# Fitting a Nanobody to a Sulfurtransferase: Edits at a Mixed Surface

The target is a sulfurtransferase from a Chloroflexota bacterium, a member of a family of enzymes that move sulfur between molecules. The site poses a mixed chemical problem. It has a broad aromatic side chain (Trp83), small residues with little side chain to grip (Gly80, Ala137, Gly138, Gly140), a polar residue (Asn136), several prolines, and acidic residues (Glu142, Asp168). A binder has to lie against the greasy parts and still give the polar and charged parts suitable partners.

Target sequence: MVVGYDAEGGHHAARLWLALRRFGHDRMAVMEGGIQKWIAEGRSLETGDRSLDTPAVFTPRPRERVVASKADVLAAVRSGDPWLLDVRRDAEFTGAENRAARGGHIPGAVNIPWKDALKEDWTLRDADELEDFYTNAGFGPETSTITYCQAGVRAAFTHLVLTALGHDDVRTYDGSWEEWGNDPAVPIITGRS

The binder is a nanobody, a single antibody domain that reaches its target mainly through three loops, CDR1 to CDR3. Residues are numbered sequentially along each chain shown, not by an antibody scheme.

Starting binder sequence: QVQLQESGGGLVQPGGSLRLSCAASGDISRFYVLGWYRQSPGKQRELVATIARNGTIKHVYSVKGRFTISRENAKNAWYLQMNSLKPEDTGVYYCHASLSRRDDSWGQGTQVTVSS

The structures here are computed, and so is the direction of every change in binding; no measurement has confirmed either. Each round applies its edits to the template, the best design so far. Try answering each question before reading on.

## T50S + K58F

Both edits are in CDR2. In the template, the binder's Thr50 lies against the target's Trp83. Lys58 covers Gly80 and Trp83, and its side chain hydrogen-bonds to the backbone of Gly80. Is binding to the target diminished in the T50S + K58F variant?

Prediction: Yes, greatly diminished. The template stays as it is.

The model no longer places the variant on the site with confidence, so there are no new contacts to read. A likely factor is that phenylalanine cannot replace lysine's hydrogen bond to Gly80, though the round does not separate the two edits.

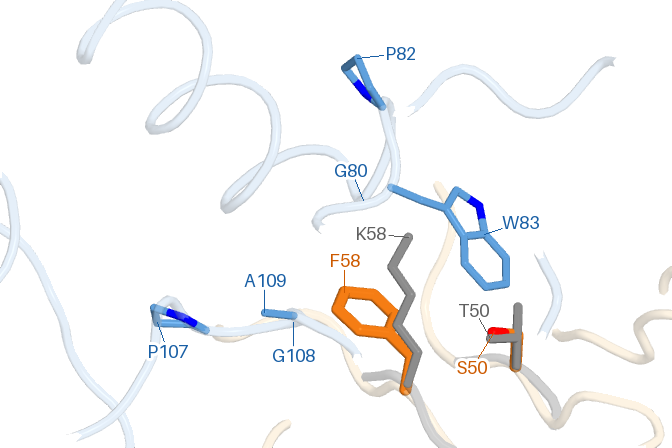
T50S and K58F laid onto the earlier design's pose, with the old side chains in gray, the new ones in orange and target residues including Gly80, Trp83 and Pro107 in blue. Only one of the repeated predictions is pictured each time, with dashes for its possible hydrogen bonds; a bond that most other predictions lack is treated as absent in the text.

## R53S + R102K

In CDR2, the binder's Arg53 hydrogen-bonds to the target's Asn136 through both backbone and side chain, and also packs against it. In CDR3, Arg102 only grazes Glu142. Does R53S + R102K do anything to binding at all?

Prediction: Yes, it weakens it. The template is kept.

Ser53 still hydrogen-bonds to Asn136 through backbone and side chain, but the packing is gone, and Lys102 has no steady contact with the target. Serine is much smaller than arginine, so lost coverage of Asn136 is a plausible cause; the change at 102 may also contribute.

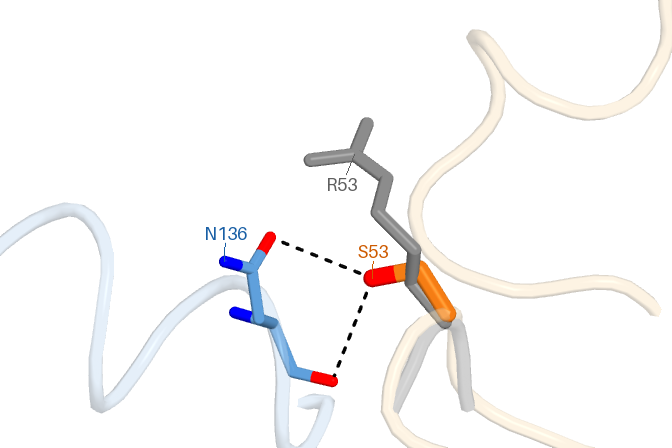
Close-up of R53S beside the target's Asn136.

## V33P + K58L

The binder's Val33, in CDR1, sits against the target's Trp83 and Gly138. Lys58 is still the residue that covers Gly80 and Trp83 and bonds to the Gly80 backbone. Say we engineered V33P + K58L into the binder. Gain, loss, or no real change in binding?

Prediction: Loss, and a large one. Neither edit is carried forward.

No dependable placement on the target comes out of the model. Leucine, like phenylalanine before it, is nonpolar and cannot make lysine's hydrogen bond, which may matter here. Proline also constrains the backbone, so the blame cannot be assigned to one edit.

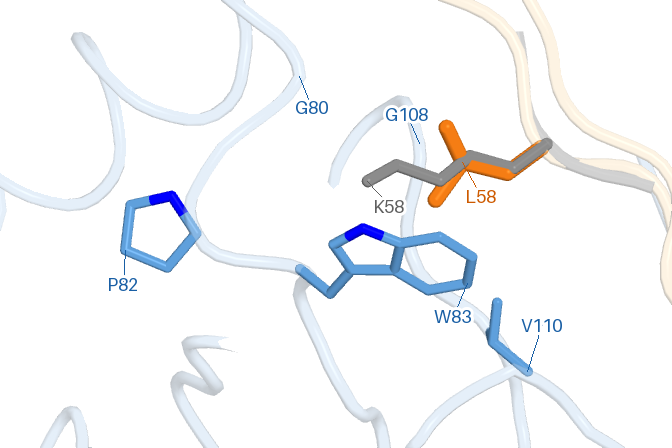
K58L laid onto the earlier design's pose, near the target's Gly80, Trp83 and Gly108.

## T50L + R53D

This round returns to two CDR2 positions: Thr50, which touches the target's Trp83, and Arg53, which packs against Asn136 and hydrogen-bonds to it. If T50L + R53D were the only difference from the template, would binding remain the same?

Prediction: No, it would decrease, and by a lot. The template is unchanged.

The variant's pose is too uncertain to show what either new residue does. Aspartate is shorter than arginine and reverses its charge, so it probably cannot cover Asn136 in the same way. Leucine is also bulkier than threonine, and the two effects remain tangled.

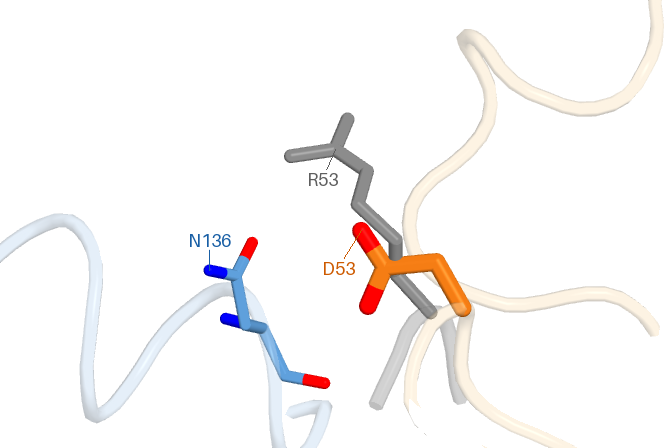
R53D laid onto the earlier design's pose, beside the target's Asn136.

## A52Q + N54F

The binder's Ala52 rests on the target's Ala137. Its CDR2 neighbor Asn54 lies against Asn136 and Ala137, and pairs with Asn136 through a backbone-to-backbone hydrogen bond. Consider A52Q + N54F. Does it raise, lower, or preserve binding to the target?

Prediction: It lowers it sharply. Both edits are set aside.

The model loses its confident fit. Each edit puts a larger side chain where a smaller one meets the target, so crowding is a reasonable inference, but this round cannot say which position suffers more.

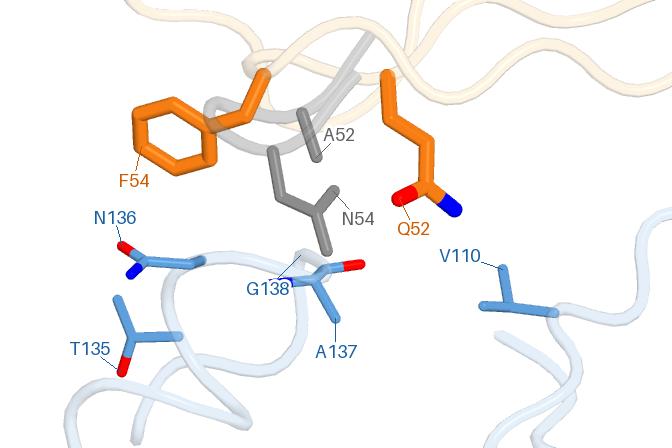
Close-up of A52Q and N54F near the target's Asn136, Ala137 and Gly138.

## Y32R + S100Y

In CDR1, the binder's Tyr32 packs against the target's Thr135, Gly138 and Gly140. In CDR3, Ser100 has no steady contact. I'm planning to introduce Y32R + S100Y. What happens to binding?

Prediction: Binding increases. Both edits enter the template.

Arg32 keeps all three of tyrosine's packing contacts. It adds a salt bridge with Glu142 and hydrogen bonds to Thr143 and the backbone of Gly138. Tyr100 now lies against Pro141. Arginine's positive charge suits an acidic neighbor, which may help explain the gain, but the edits arrive together and the credit stays shared.

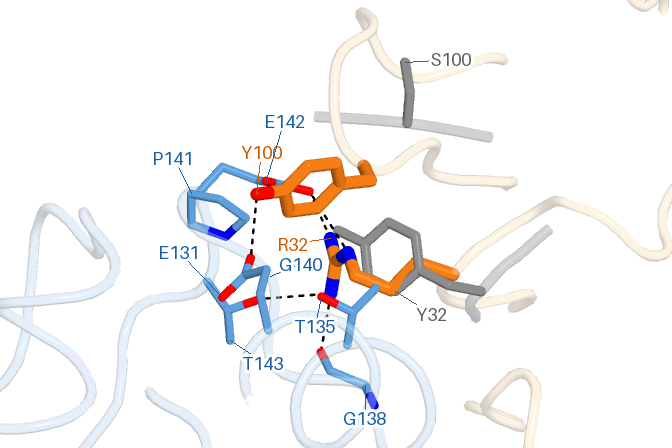
Close-up of Y32R and S100Y near the target's Thr135, Gly138, Pro141, Glu142 and Thr143.

## V33W + L99K

The binder's Val33 still fills the space against the target's Trp83 and Gly138. Leu99, in CDR3, makes no steady contact. Is binding to the target diminished in the V33W + L99K variant?

Prediction: Yes, strongly diminished. The template stands.

The variant has no trustworthy pose. Tryptophan is far larger than valine and may not fit in the same space. The lysine at 99 changes the loop's charge as well, so its share is unknown.

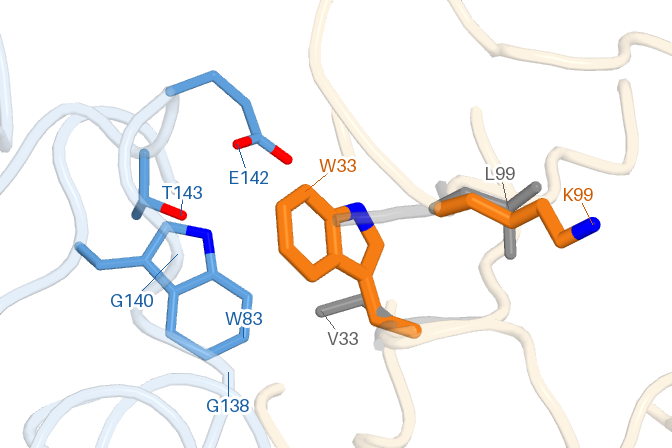
Close-up of V33W and L99K near the target's Trp83, Gly138 and Glu142.

## S98E

The binder's Ser98, in CDR3, makes only marginal contact with the target's Glu142. Does S98E do anything to binding at all?

Prediction: Yes, it weakens it severely. The edit is dropped.

The predicted placement falls apart. This is a single edit, so the drop belongs to position 98. The probable reason is repulsion: the new glutamate brings a second negative charge close to Glu142.

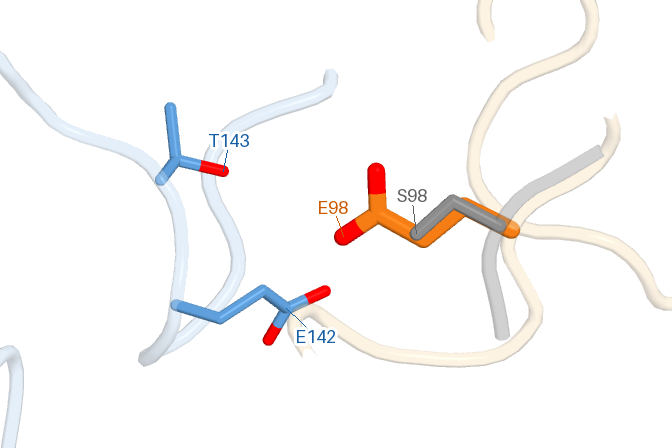
S98E laid onto the earlier design's pose, near the target's Glu142 and Thr143.

## N54E

The binder's Asn54 packs on the target's Asn136 and Ala137 and shares a backbone-to-backbone hydrogen bond with Asn136. Say we engineered N54E into the binder. Gain, loss, or no real change in binding?

Prediction: Loss, again a large one. Asn54 stays in the template.

Glu54 keeps every contact listed for asparagine. The visible differences are elsewhere: Arg32 gives up its packing on Gly138 and its hydrogen bond to Thr143. Those losses may contribute, but the contacts do not fully explain so large a drop.

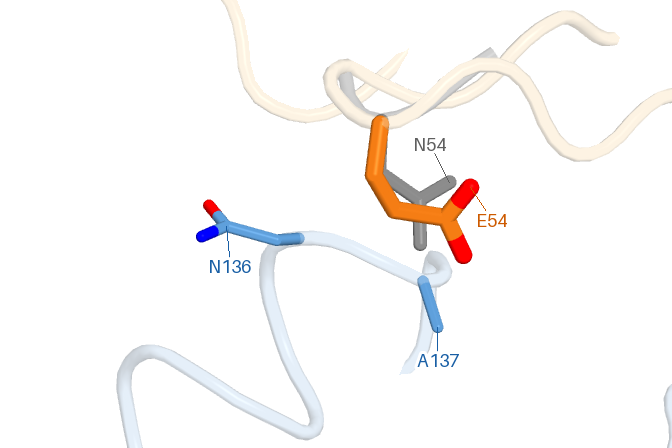
Close-up of N54E near the target's Asn136 and Ala137.

## N54L

The same asparagine is edited again, this time to a nonpolar residue of similar size. It starts with the same packing on the target's Asn136 and Ala137 and the same backbone hydrogen bond. If N54L were the only difference from the template, would binding remain the same?

Prediction: No, it would decrease greatly. The template does not change.

Confidence in the pose disappears. Leucine lacks asparagine's polar group, which may leave it poorly suited to a spot beside the target's own polar Asn136.

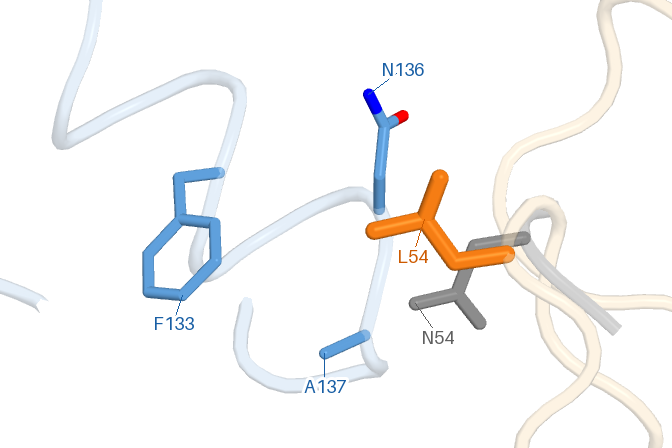
Close-up of N54L near the target's Phe133, Asn136 and Ala137.

## I57L + Y100R

The binder's Ile57, in CDR2, has no steady contact with the target. Tyr100, introduced earlier, lies against Pro141. Consider I57L + Y100R. Does it raise, lower, or preserve binding to the target?

Prediction: It raises it. Both edits join the template.

Leu57 still touches nothing steadily. Arg100 gives up Pro141 and merely brushes Glu142, while its neighbor Arg101 now packs on that glutamate. Extra positive charge near an acidic residue is a sensible explanation, though the round does not isolate it from I57L.

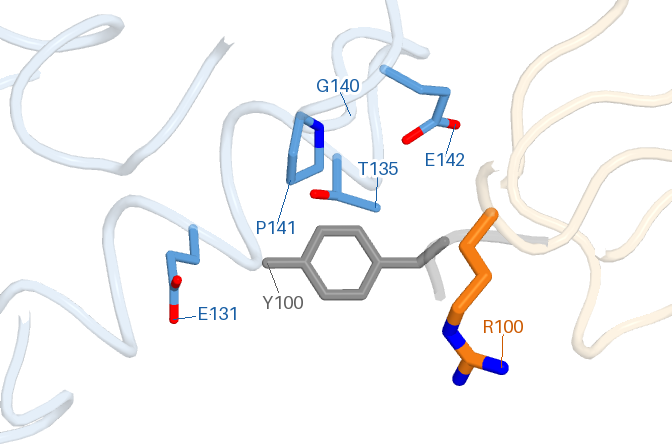
Close-up of Y100R near the target's Glu131, Pro141 and Glu142.

## V33F

The binder's Val33 keeps its place against the target's Trp83 and Gly138. I'm planning to introduce V33F. What happens to binding?

Prediction: Binding decreases, by a wide margin. Val33 remains.

The model finds no reliable fit. With no second edit involved, the loss belongs to position 33. Phenylalanine is nonpolar like valine but considerably bulkier, so size is the likelier problem.

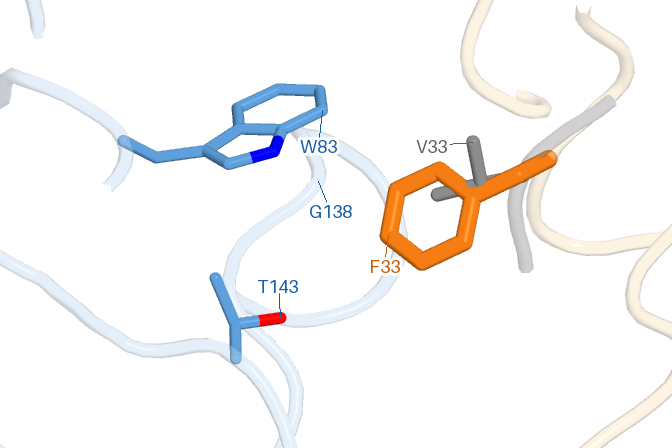
Close-up of V33F near the target's Trp83, Gly138 and Thr143.

## V33K + R100M

Val33 again starts against the target's Trp83 and Gly138, while the binder's Arg100 skims Glu142. Is binding to the target diminished in the V33K + R100M variant?

Prediction: Yes, heavily diminished. The template is retained.

Lys33 keeps valine's contacts and even gains a hydrogen bond to Thr143, and Met100 still skims Glu142. Meanwhile, Lys58 trades its hydrogen bond to the Gly80 backbone for one to the Gly108 backbone, and Arg32 loses its packing on Gly138. One possible cost is placing lysine's charge beside nonpolar Trp83; removing the charge at 100 could be another.

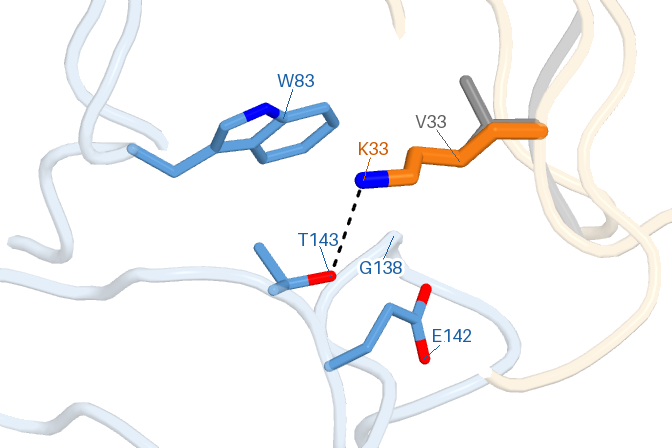
Close-up of V33K near the target's Trp83, Gly138, Glu142 and Thr143.

## T50V

The binder's Thr50 rests against the target's Trp83, its only listed partner. Does T50V do anything to binding at all?

Prediction: Yes, it strengthens it. Val50 enters the template.

Val50 packs on Trp83 just as threonine did, while nearby Val33 loses its contact with Gly138. The contact list therefore shows no obvious gain. A fair inference is that valine, close to threonine in size but without the hydroxyl, is better matched to an aromatic surface.

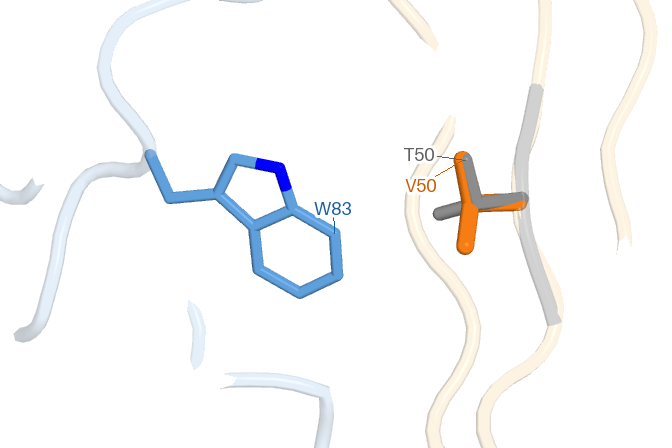
Close-up of T50V beside the target's Trp83.

## K58N + R100G

The binder's Lys58 covers the target's Gly80 and Trp83 and hydrogen-bonds to the Gly80 backbone. Arg100 skims Glu142. Say we engineered K58N + R100G into the binder. Gain, loss, or no real change in binding?

Prediction: Loss, and a large one. The template holds.

No confident placement survives. Asparagine is polar but shorter than lysine and uncharged, so it may not reach the same partners. Glycine removes the side chain at 100 entirely, and that could matter too.

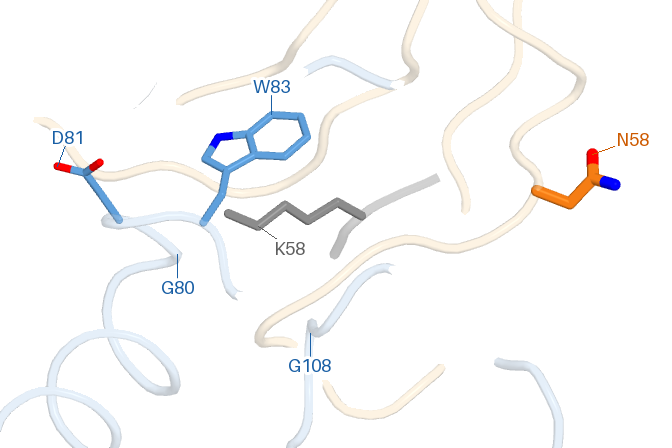
K58N laid onto the earlier design's pose, near the target's Gly80, Asp81, Trp83 and Gly108.

## The final design

The best design carries Y32R, T50V, I57L and S100R relative to the start. It is predicted to bind far better than the starting nanobody, with a confidently modelled interface.

Final binder sequence: QVQLQESGGGLVQPGGSLRLSCAASGDISRFRVLGWYRQSPGKQRELVAVIARNGTLKHVYSVKGRFTISRENAKNAWYLQMNSLKPEDTGVYYCHASLRRRDDSWGQGTQVTVSS

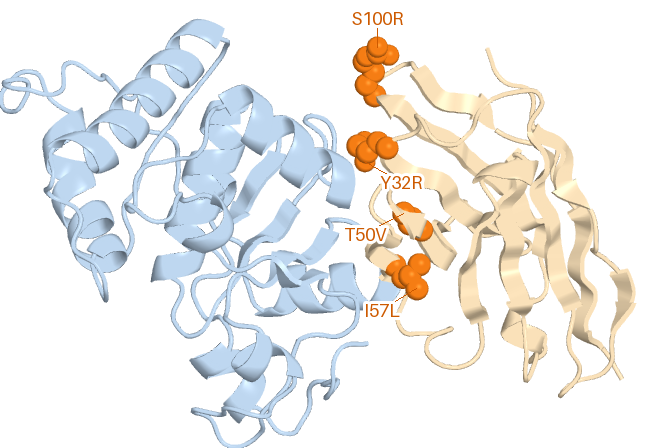
The whole final complex, with the target in pale blue, the binder in pale orange and the side chains that differ from the start as orange spheres.

## What this target wants from a binder

The predictions favor a small, nonpolar pair facing the target's Trp83: valine at binder positions 33 and 50. At 33, proline, tryptophan, phenylalanine and lysine all accompany large predicted losses, and phenylalanine does so alone. At 50, valine alone improves on threonine; serine and leucine appear only in losing pairs, so their own effects stay open.

CDR2 needs specific side chains. Lysine at 58 serves Gly80 and Trp83, and every replacement tried comes with a large loss, though always alongside another edit. Arginine at 53 looks best kept for Asn136, with the same caution. Asparagine at 54 has firmer support, since glutamate and leucine each fail alone in the predictions. Ala52 fits against Ala137, but its one replacement is not isolated.

Near Glu142, the predictions favor positive charge. Arg32 forms a salt bridge with it, Arg101 packs on it and also pairs with Asp168 in the final model, and Arg100 sits at its edge. The gains at 32 and 100 came in paired edits, so their individual shares are uncertain. Adding negative charge here is the clearest thing to avoid, as S98E suggests.

Finally, contacts alone are an incomplete guide: N54E keeps its own and is still predicted to bind far worse.